Designing a minibinder for 8-oxo-dGTP diphosphatase

The starting design is a 64-residue minibinder that lays two helices and its terminal loops against 8-oxo-dGTP diphosphatase from Roseobacteraceae. Every structure and binding effect described here is computed, not measured.

Target sequence: MLFLGEDLLVIRRDHTAGIPWPGYLDFPGGGREAGESPEACALRETREEVGLDLPEDALIWRHRHGQAWFFAAHLPAERVGDVSFGDEGYGWQLMPPQEYAAREDAIPHFRALLSAYLSGRP

Starting binder sequence: MKKPWKDLTPAEQREALRDIKGKARANERKMREAKSDEEFQRAFEALLDNSAQFLADHGASLNH

Here is the predicted structure of the unmutated complex.
């Protein structure tokens, strides 16, 4: 979950993808490469998908579920001009976190992760 | 493993999404109504378990 200022950077998934959640709202991320830490993967995928260089110390929250890792990170709002979206979806937008939490096309496990992060609970 | 996601018909895909979203809404309600951190965490973990199982059943994972 990447924030630019107070808003989330959200990616629209491809409607024609052969994977679950077609056309739903997603966050930057992807599979780990061999020998890659979860943190290194998050930084690499963020650069690849949206063109932003994210320092590792910007990863201020992490949650592990089985083999999956999830992060929250913050960049200043002015970094929006540096976004360079790749070809892996139908685009990107900024979205208030409260809007993402209420959207019917938000992926349910990301809604839950966002709620856990914003609640300040463990 | 159930069928890979691409092998489902559009109607089967819609039904599968409706089902997992219903389970997610139930756990989200428990998270909102939790009276302790333990209750909140239990519902949160159950939601993630259901999502992980759903994705595994269709040849995917929580990471994409």
């Amino acid at each position: 979950m990447l924030f630019l200022g107070e808003d989330l950077l959200v990616i629209r998934r491809d409607h024609t993808a052969g994977i679950p959640w077609p056309g739903y709202l997603d966050f930057p991320g992807g599979g780990r490469e061999a020998g890659e830490s979860p943190e290194a993967c998050a930084l690499r995928e963020t650069r690849e998908e949206v063109g932003l260089d994210l320092p590792e110390d910007a990863l201020i929250w992490r949650h592990r579920h089985g083999q999956a890792w999830f992060f929250a990170a913050h960049l200043p709002a002015e970094r929006v001009g540096d976004v360079s979206f790749g070809d892996e979806g139908y685009g990107w937008q900024l979205m208030p976190p409260q809007e993402y939490a209420a959207r019917e096309d938000a992926i349910p496990h990301f809604r839950a992760l966002l709620s856990a992060y914003l609640s300040g609970r463990p | 493993m159930k069928k890979p996601w691409k092998d489902l018909t559009p109607a089967e895909q819609r039904e599968a999404l409706r089902d997992i979203k219903g389970k997610a809404r139930a756990n989200e309600r428990k998270m909102r109504e939790a009276k302790s951190d333990e209750e909140f965490q239990r519902a949160f973990e159950a939601l993630l378990d259901n999502s992980a199982q759903f994705l595994a059943d269709h040849g995917a994972s929580l990471n994409h």

The binder's first helix runs from target W21 past P108 and R111. Its second helix covers target H109, A112, L113 and A116, along with the nearby strand residues H63 and H65. Both terminal loops of the binder reach target P20. Each variant is built on the best design so far, the incumbent, and compared with it.

1. What does M1N do, given that the binder's first residue has no lasting contact with the target? Result: The variant is expected to be a stronger binder and becomes the incumbent. The asparagine finds no steady partner either, so the contacts do not explain the gain.

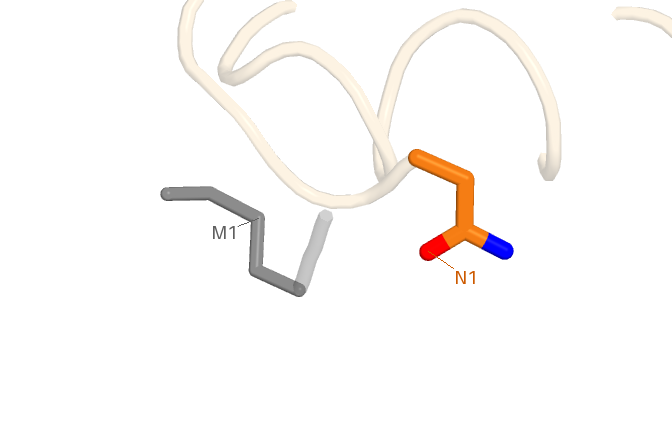
M1N, with the old binder laid onto the new pose, the old side chain gray and the new orange; target residues, blue in close-ups, are too distant to draw. Here and below, any dashes link polar atoms that lie close in one sampled model; the text goes by what most predictions agree on, which may be fewer bonds.

2. How does R25P/E45K/D49W fare? Binder R25 lies near the like-charged target R111, while binder E45 grazes target H65 and binder D49 hydrogen-bonds to it. Result: A weaker binder is expected, and the incumbent stays. The new tryptophan only brushes target H65, the pose shifts, and binder W5 loses contacts with target G18, I19 and P22. Proline may disturb the first helix, though no replacement is tested alone.

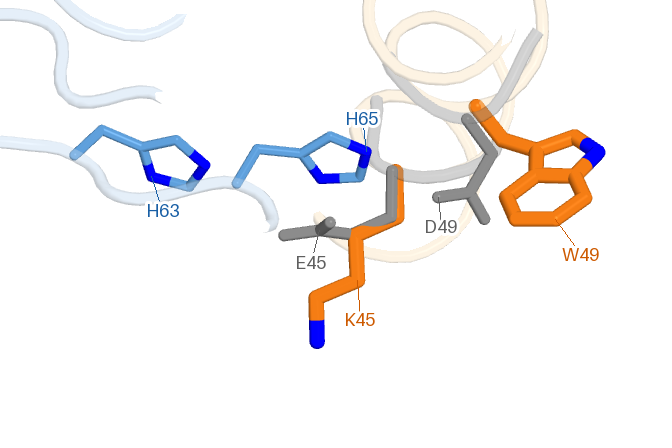
E45K and D49W beside target H63 and H65.

3. What follows from W5T/L47M? Binder W5 rests on the target loop at G18, I19, P20 and P22, hydrogen-bonding to the I19 backbone. Binder L47, in the second helix, meets target H109 and A112. Result: This variant is expected to be a weaker binder and is set aside. Threonine makes no steady contact, and methionine lies against target P108 and A112. Losing the broad tryptophan ring is a plausible cost, but the methionine may contribute.

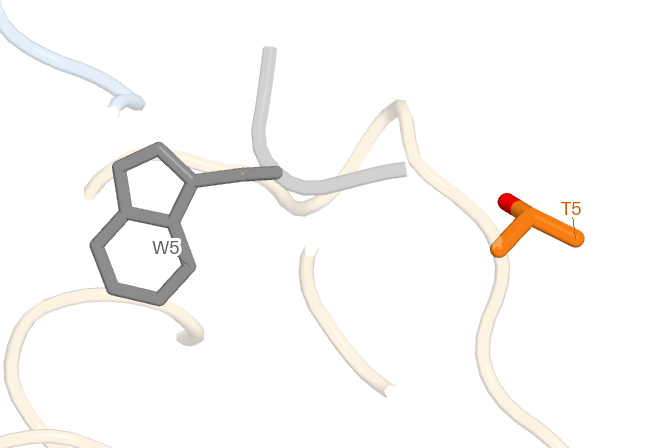
W5T, with the old binder laid onto the new pose and no target residue near enough to draw.

4. What about L47R alone, replacing the leucine against target H109 and A112? Result: The expectation is a weaker binder, so leucine stays. Arginine still touches target A112 but brings its positive charge near target R111, and binder A24 loses contact with target P108. Repulsion and extra length probably suit this site poorly.

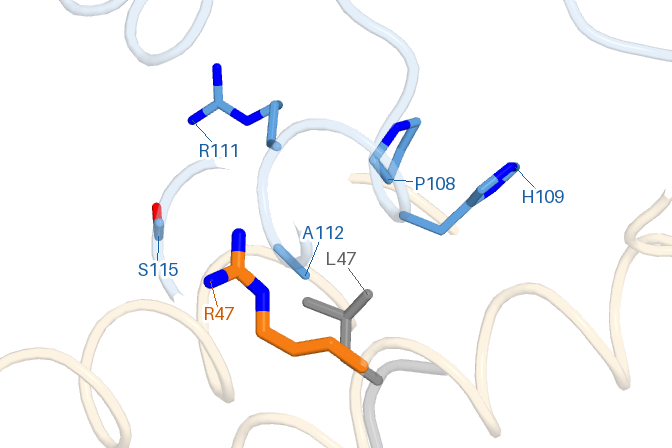
L47R among target P108, H109, R111, A112 and S115.

5. What happens with S61D, in the binder's C-terminal loop, where serine has no steady target partner? Result: Predicted binding is about the same, and the replacement is not kept. Binder H64 gains a backbone hydrogen bond with target R13, but the aspartate itself stays unengaged, which may be why its charge matters little.

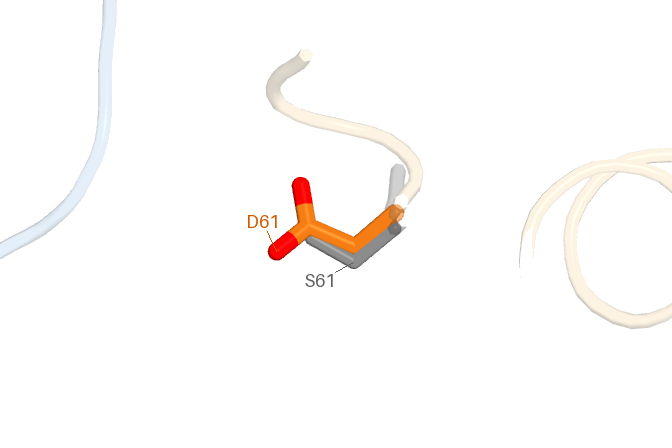
S61D, with no target residue close enough to show.

6. How does W5N/L17E compare? Binder W5 sits on the target loop around P20, and binder L17, in the first helix, leans on target W21. Result: It is expected to be a weaker binder and is dropped. Asparagine leaves the loop, while glutamate still touches target W21 and hydrogen-bonds to its backbone. Both variants lacking W5 fall behind, suggesting that its ring matters, although neither isolates it.

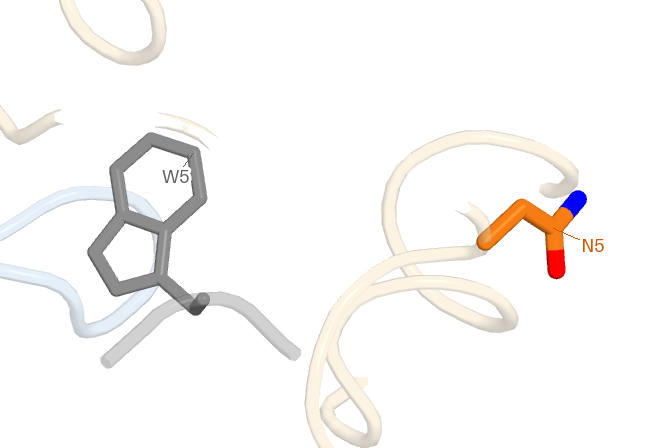
W5N, with the old binder laid onto the new pose and no target residue within drawing range.

7. What comes of F40D/F44Y/L47I in the second helix? Binder F40 contacts target A116 and R121; binder F44 covers target H63, A112, L113 and A116; binder L47 meets target H109 and A112. Result: A far weaker binder is expected, and the incumbent stands. No reliable pose emerges, so new contacts cannot be read. Adding a charge and a hydroxyl to this largely nonpolar face may be responsible.

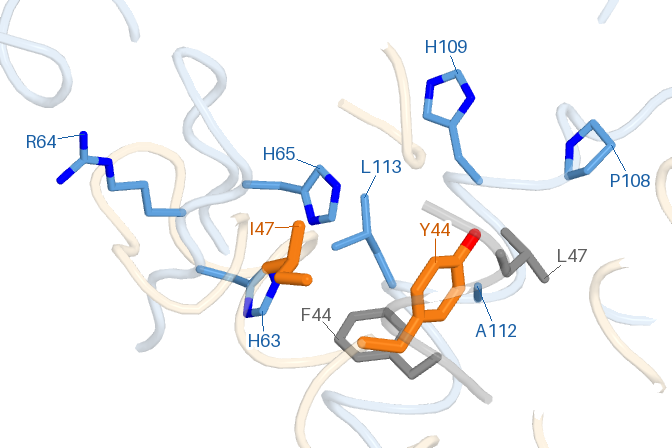
F44Y and L47I, laid onto the earlier design's pose, with target H63, R64, H65, P108, H109, A112 and L113.

8. Where does L17I/D49S lead, changing the leucine on target W21 and the aspartate hydrogen-bonded to target H65? Result: The variant is expected to bind about as well and is not adopted. Isoleucine keeps the contact with target W21, serine only skims target H65, and binder E45 gains a hydrogen bond to target H63. The aspartate's bond seems dispensable here, perhaps because the new bond compensates.

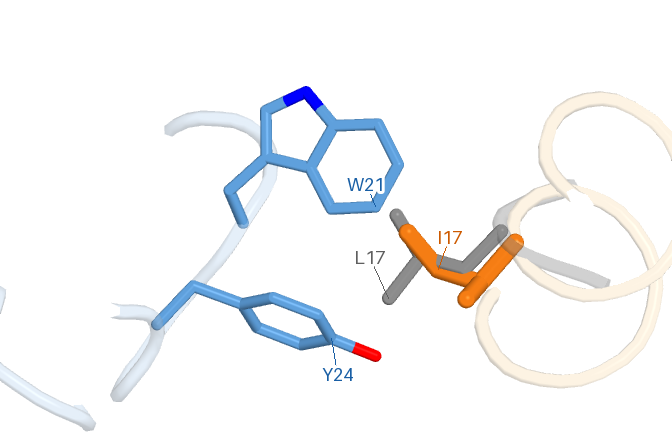
L17I beside target W21 and Y24.

9. What is the effect of L48R/L55D in the second helix? Binder L48 nestles among target H65, H109 and L113, and binder L55 touches target P20. Result: This is expected to be a weaker binder, so both leucines remain. Arginine hydrogen-bonds to target H63 and keeps H65 but gives up H109 and L113, while aspartate leaves target P20. Lost nonpolar packing probably outweighs the added bond.

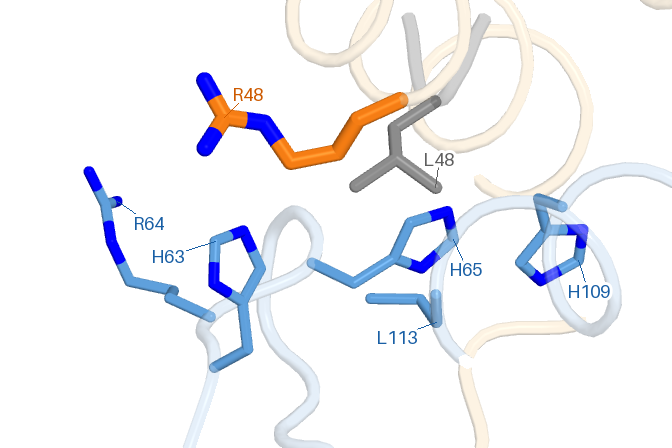
L48R with target H63, R64, H65, H109 and L113.

10. And I20M/N63K, where the first-helix isoleucine meets target W21 and the tail asparagine meets target A68? Result: Expected binding hardly changes, and the incumbent is retained. Methionine still lies against target W21, and lysine reaches target G30 instead. The ring of target W21 apparently accepts different nonpolar neighbours.

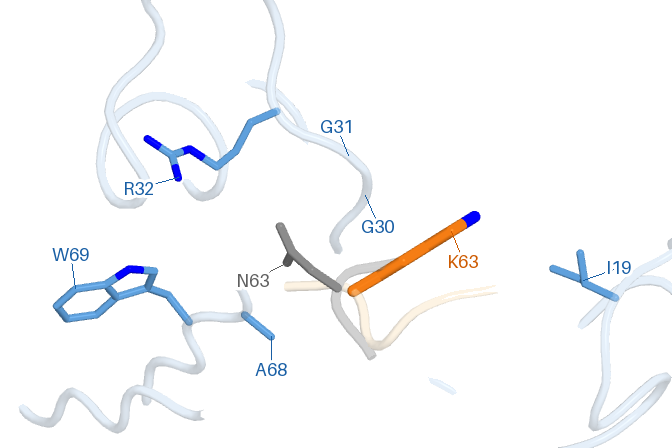
N63K with target I19, G30, G31, R32, A68 and W69.

11. What does L48Q/H58F bring? Binder L48 contacts target H65, H109 and L113, while binder H58, late in the second helix, grazes target P20. Result: The variant is expected to be a weaker binder and is discarded. Glutamine hydrogen-bonds to target H63 but loses L113, and phenylalanine has no steady contact. Both polar replacements of binder L48 forfeit target L113, a possible shared cause, though each comes with another change.

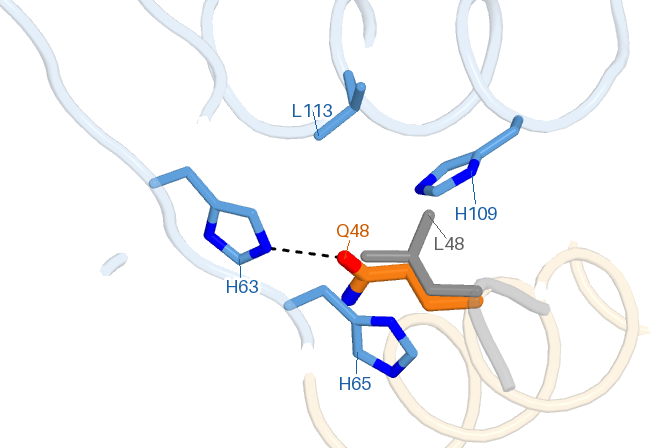
L48Q among target H63, H65, H109 and L113.

12. How does E28R/L47N turn out? Binder E28, in the first helix, forms a salt bridge with target R111, and binder L47 lies on target H109 and A112. Result: It is expected to be a far weaker binder and is not kept. There is no trustworthy pose to inspect. Reversing the charge facing target R111 and making a packed position polar could both contribute.

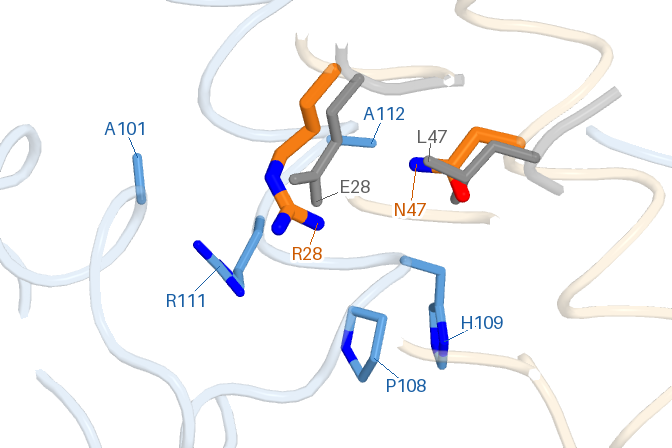
L47N and E28R with target A101, P108, H109, R111 and A112.

13. What should we expect of A26E/H64Q? Binder A26, in the first helix, has no steady target contact, while the binder's terminal H64 hydrogen-bonds to target R13 and D26. Result: A stronger binder is expected, and both replacements join M1N in the incumbent. Glutamate finds no lasting partner, and glutamine only brushes target R13, I19 and D26. These contacts do not account for the improvement, and neither replacement can be credited alone.

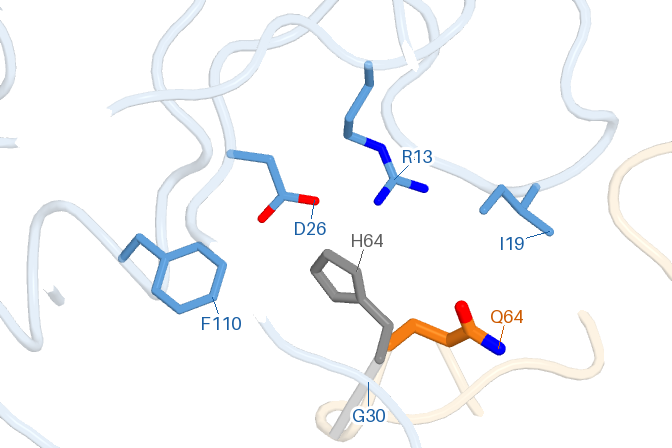
H64Q with target R13, I19, D26, G30 and F110.

14. What happens with K6L/F44Y/A60Y? In the binder's loops, K6 skims target G18 and A60 rests on target P20. Binder F44 covers target H63, A112, L113 and A116. Result: The variant is expected to be a far weaker binder, leaving the incumbent in place. Leucine settles on target G18, binder Y44 adds a hydrogen bond to target H63, and binder Y60 bonds to the backbone of target G18. Binder W5 loses target P22, but the contacts hardly explain so large a drop. F44Y has now appeared in two far weaker predictions, so burying its hydroxyl may be costly, though it is not isolated.

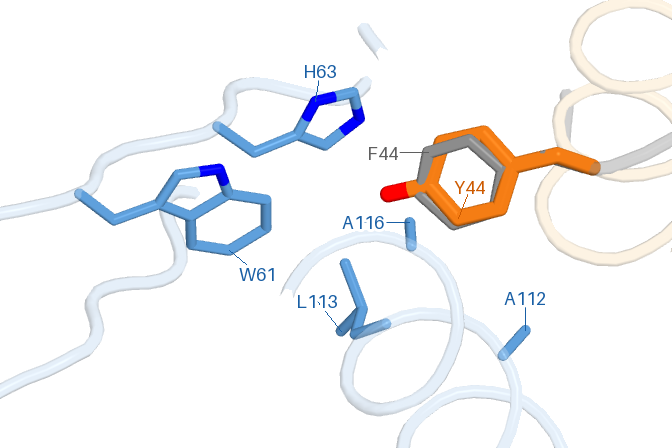
F44Y among target W61, H63, A112, L113 and A116.

15. How does A11G fare, at a first-helix position with no lasting target contact? Result: About equal binding is expected, and alanine stays. Glycine makes no steady contact either, so the missing methyl group probably matters little to the interface.

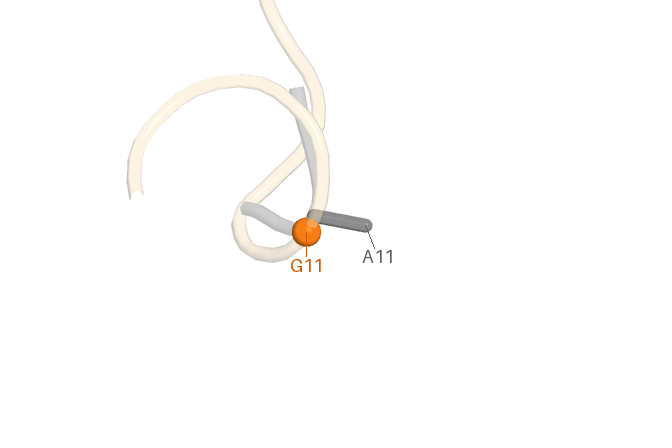
A11G, with no target residue near enough to show.

16. What follows from D19V/E38A/Q41R? Binder D19 in the first helix and E38 in the second lack steady target contacts, while binder Q41 lightly touches target H63 and P122. Result: This variant is expected to be a stronger binder and becomes the incumbent. Valine and alanine remain unengaged, and arginine merely grazes target P122. The contacts offer no clear reason, though reducing the binder's negative charge might help.

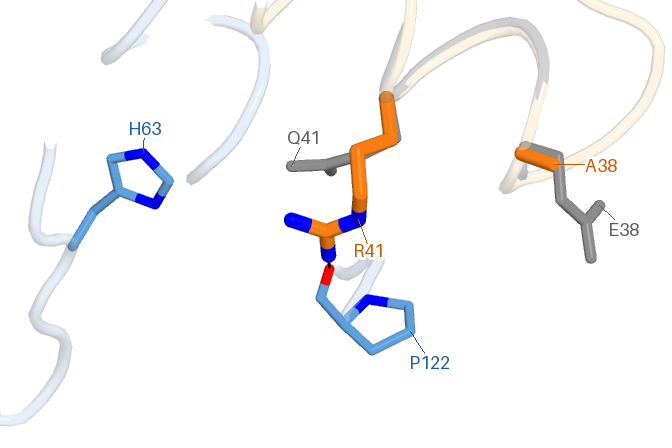
Q41R and E38A with target H63 and P122.

The best design overall carries M1N/D19V/A26E/E38A/Q41R/H64Q. It is expected to be a far stronger binder than the starting design, and its interface is confidently predicted.

Final binder sequence: NKKPWKDLTPAEQREALRVIKGKARENERKMREAKSDAEFRRAFEALLDNSAQFLADHGASLNQ

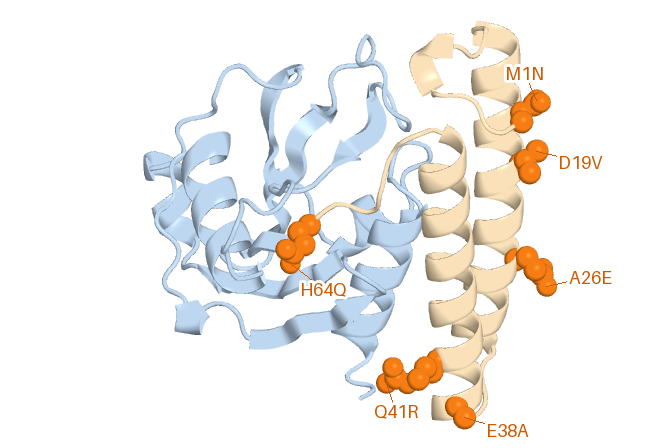
The whole final complex, with the target pale blue, the binder pale orange and side chains that differ from the start as orange spheres.

What, then, does this target want? The predictions favor a nonpolar face on the binder's second helix, with F40, F44, L47 and L48 covering target H109, A112, L113 and A116. They favor a large aromatic ring at binder position 5 for the target loop around P20, and nonpolar residues at binder positions 17 and 20 against target W21, where similar side chains appear interchangeable. The best design also keeps acidic E28 and D37 opposite target R111 and R121.

The predictions disfavor charged or polar replacements on the nonpolar face, even when they add hydrogen bonds, as well as added positive charge near target R111 and possibly proline within the first helix. Most of these lessons are inferred from combined replacements. The predicted gains all come from the termini and from positions with little or no target contact, with the central packing left intact.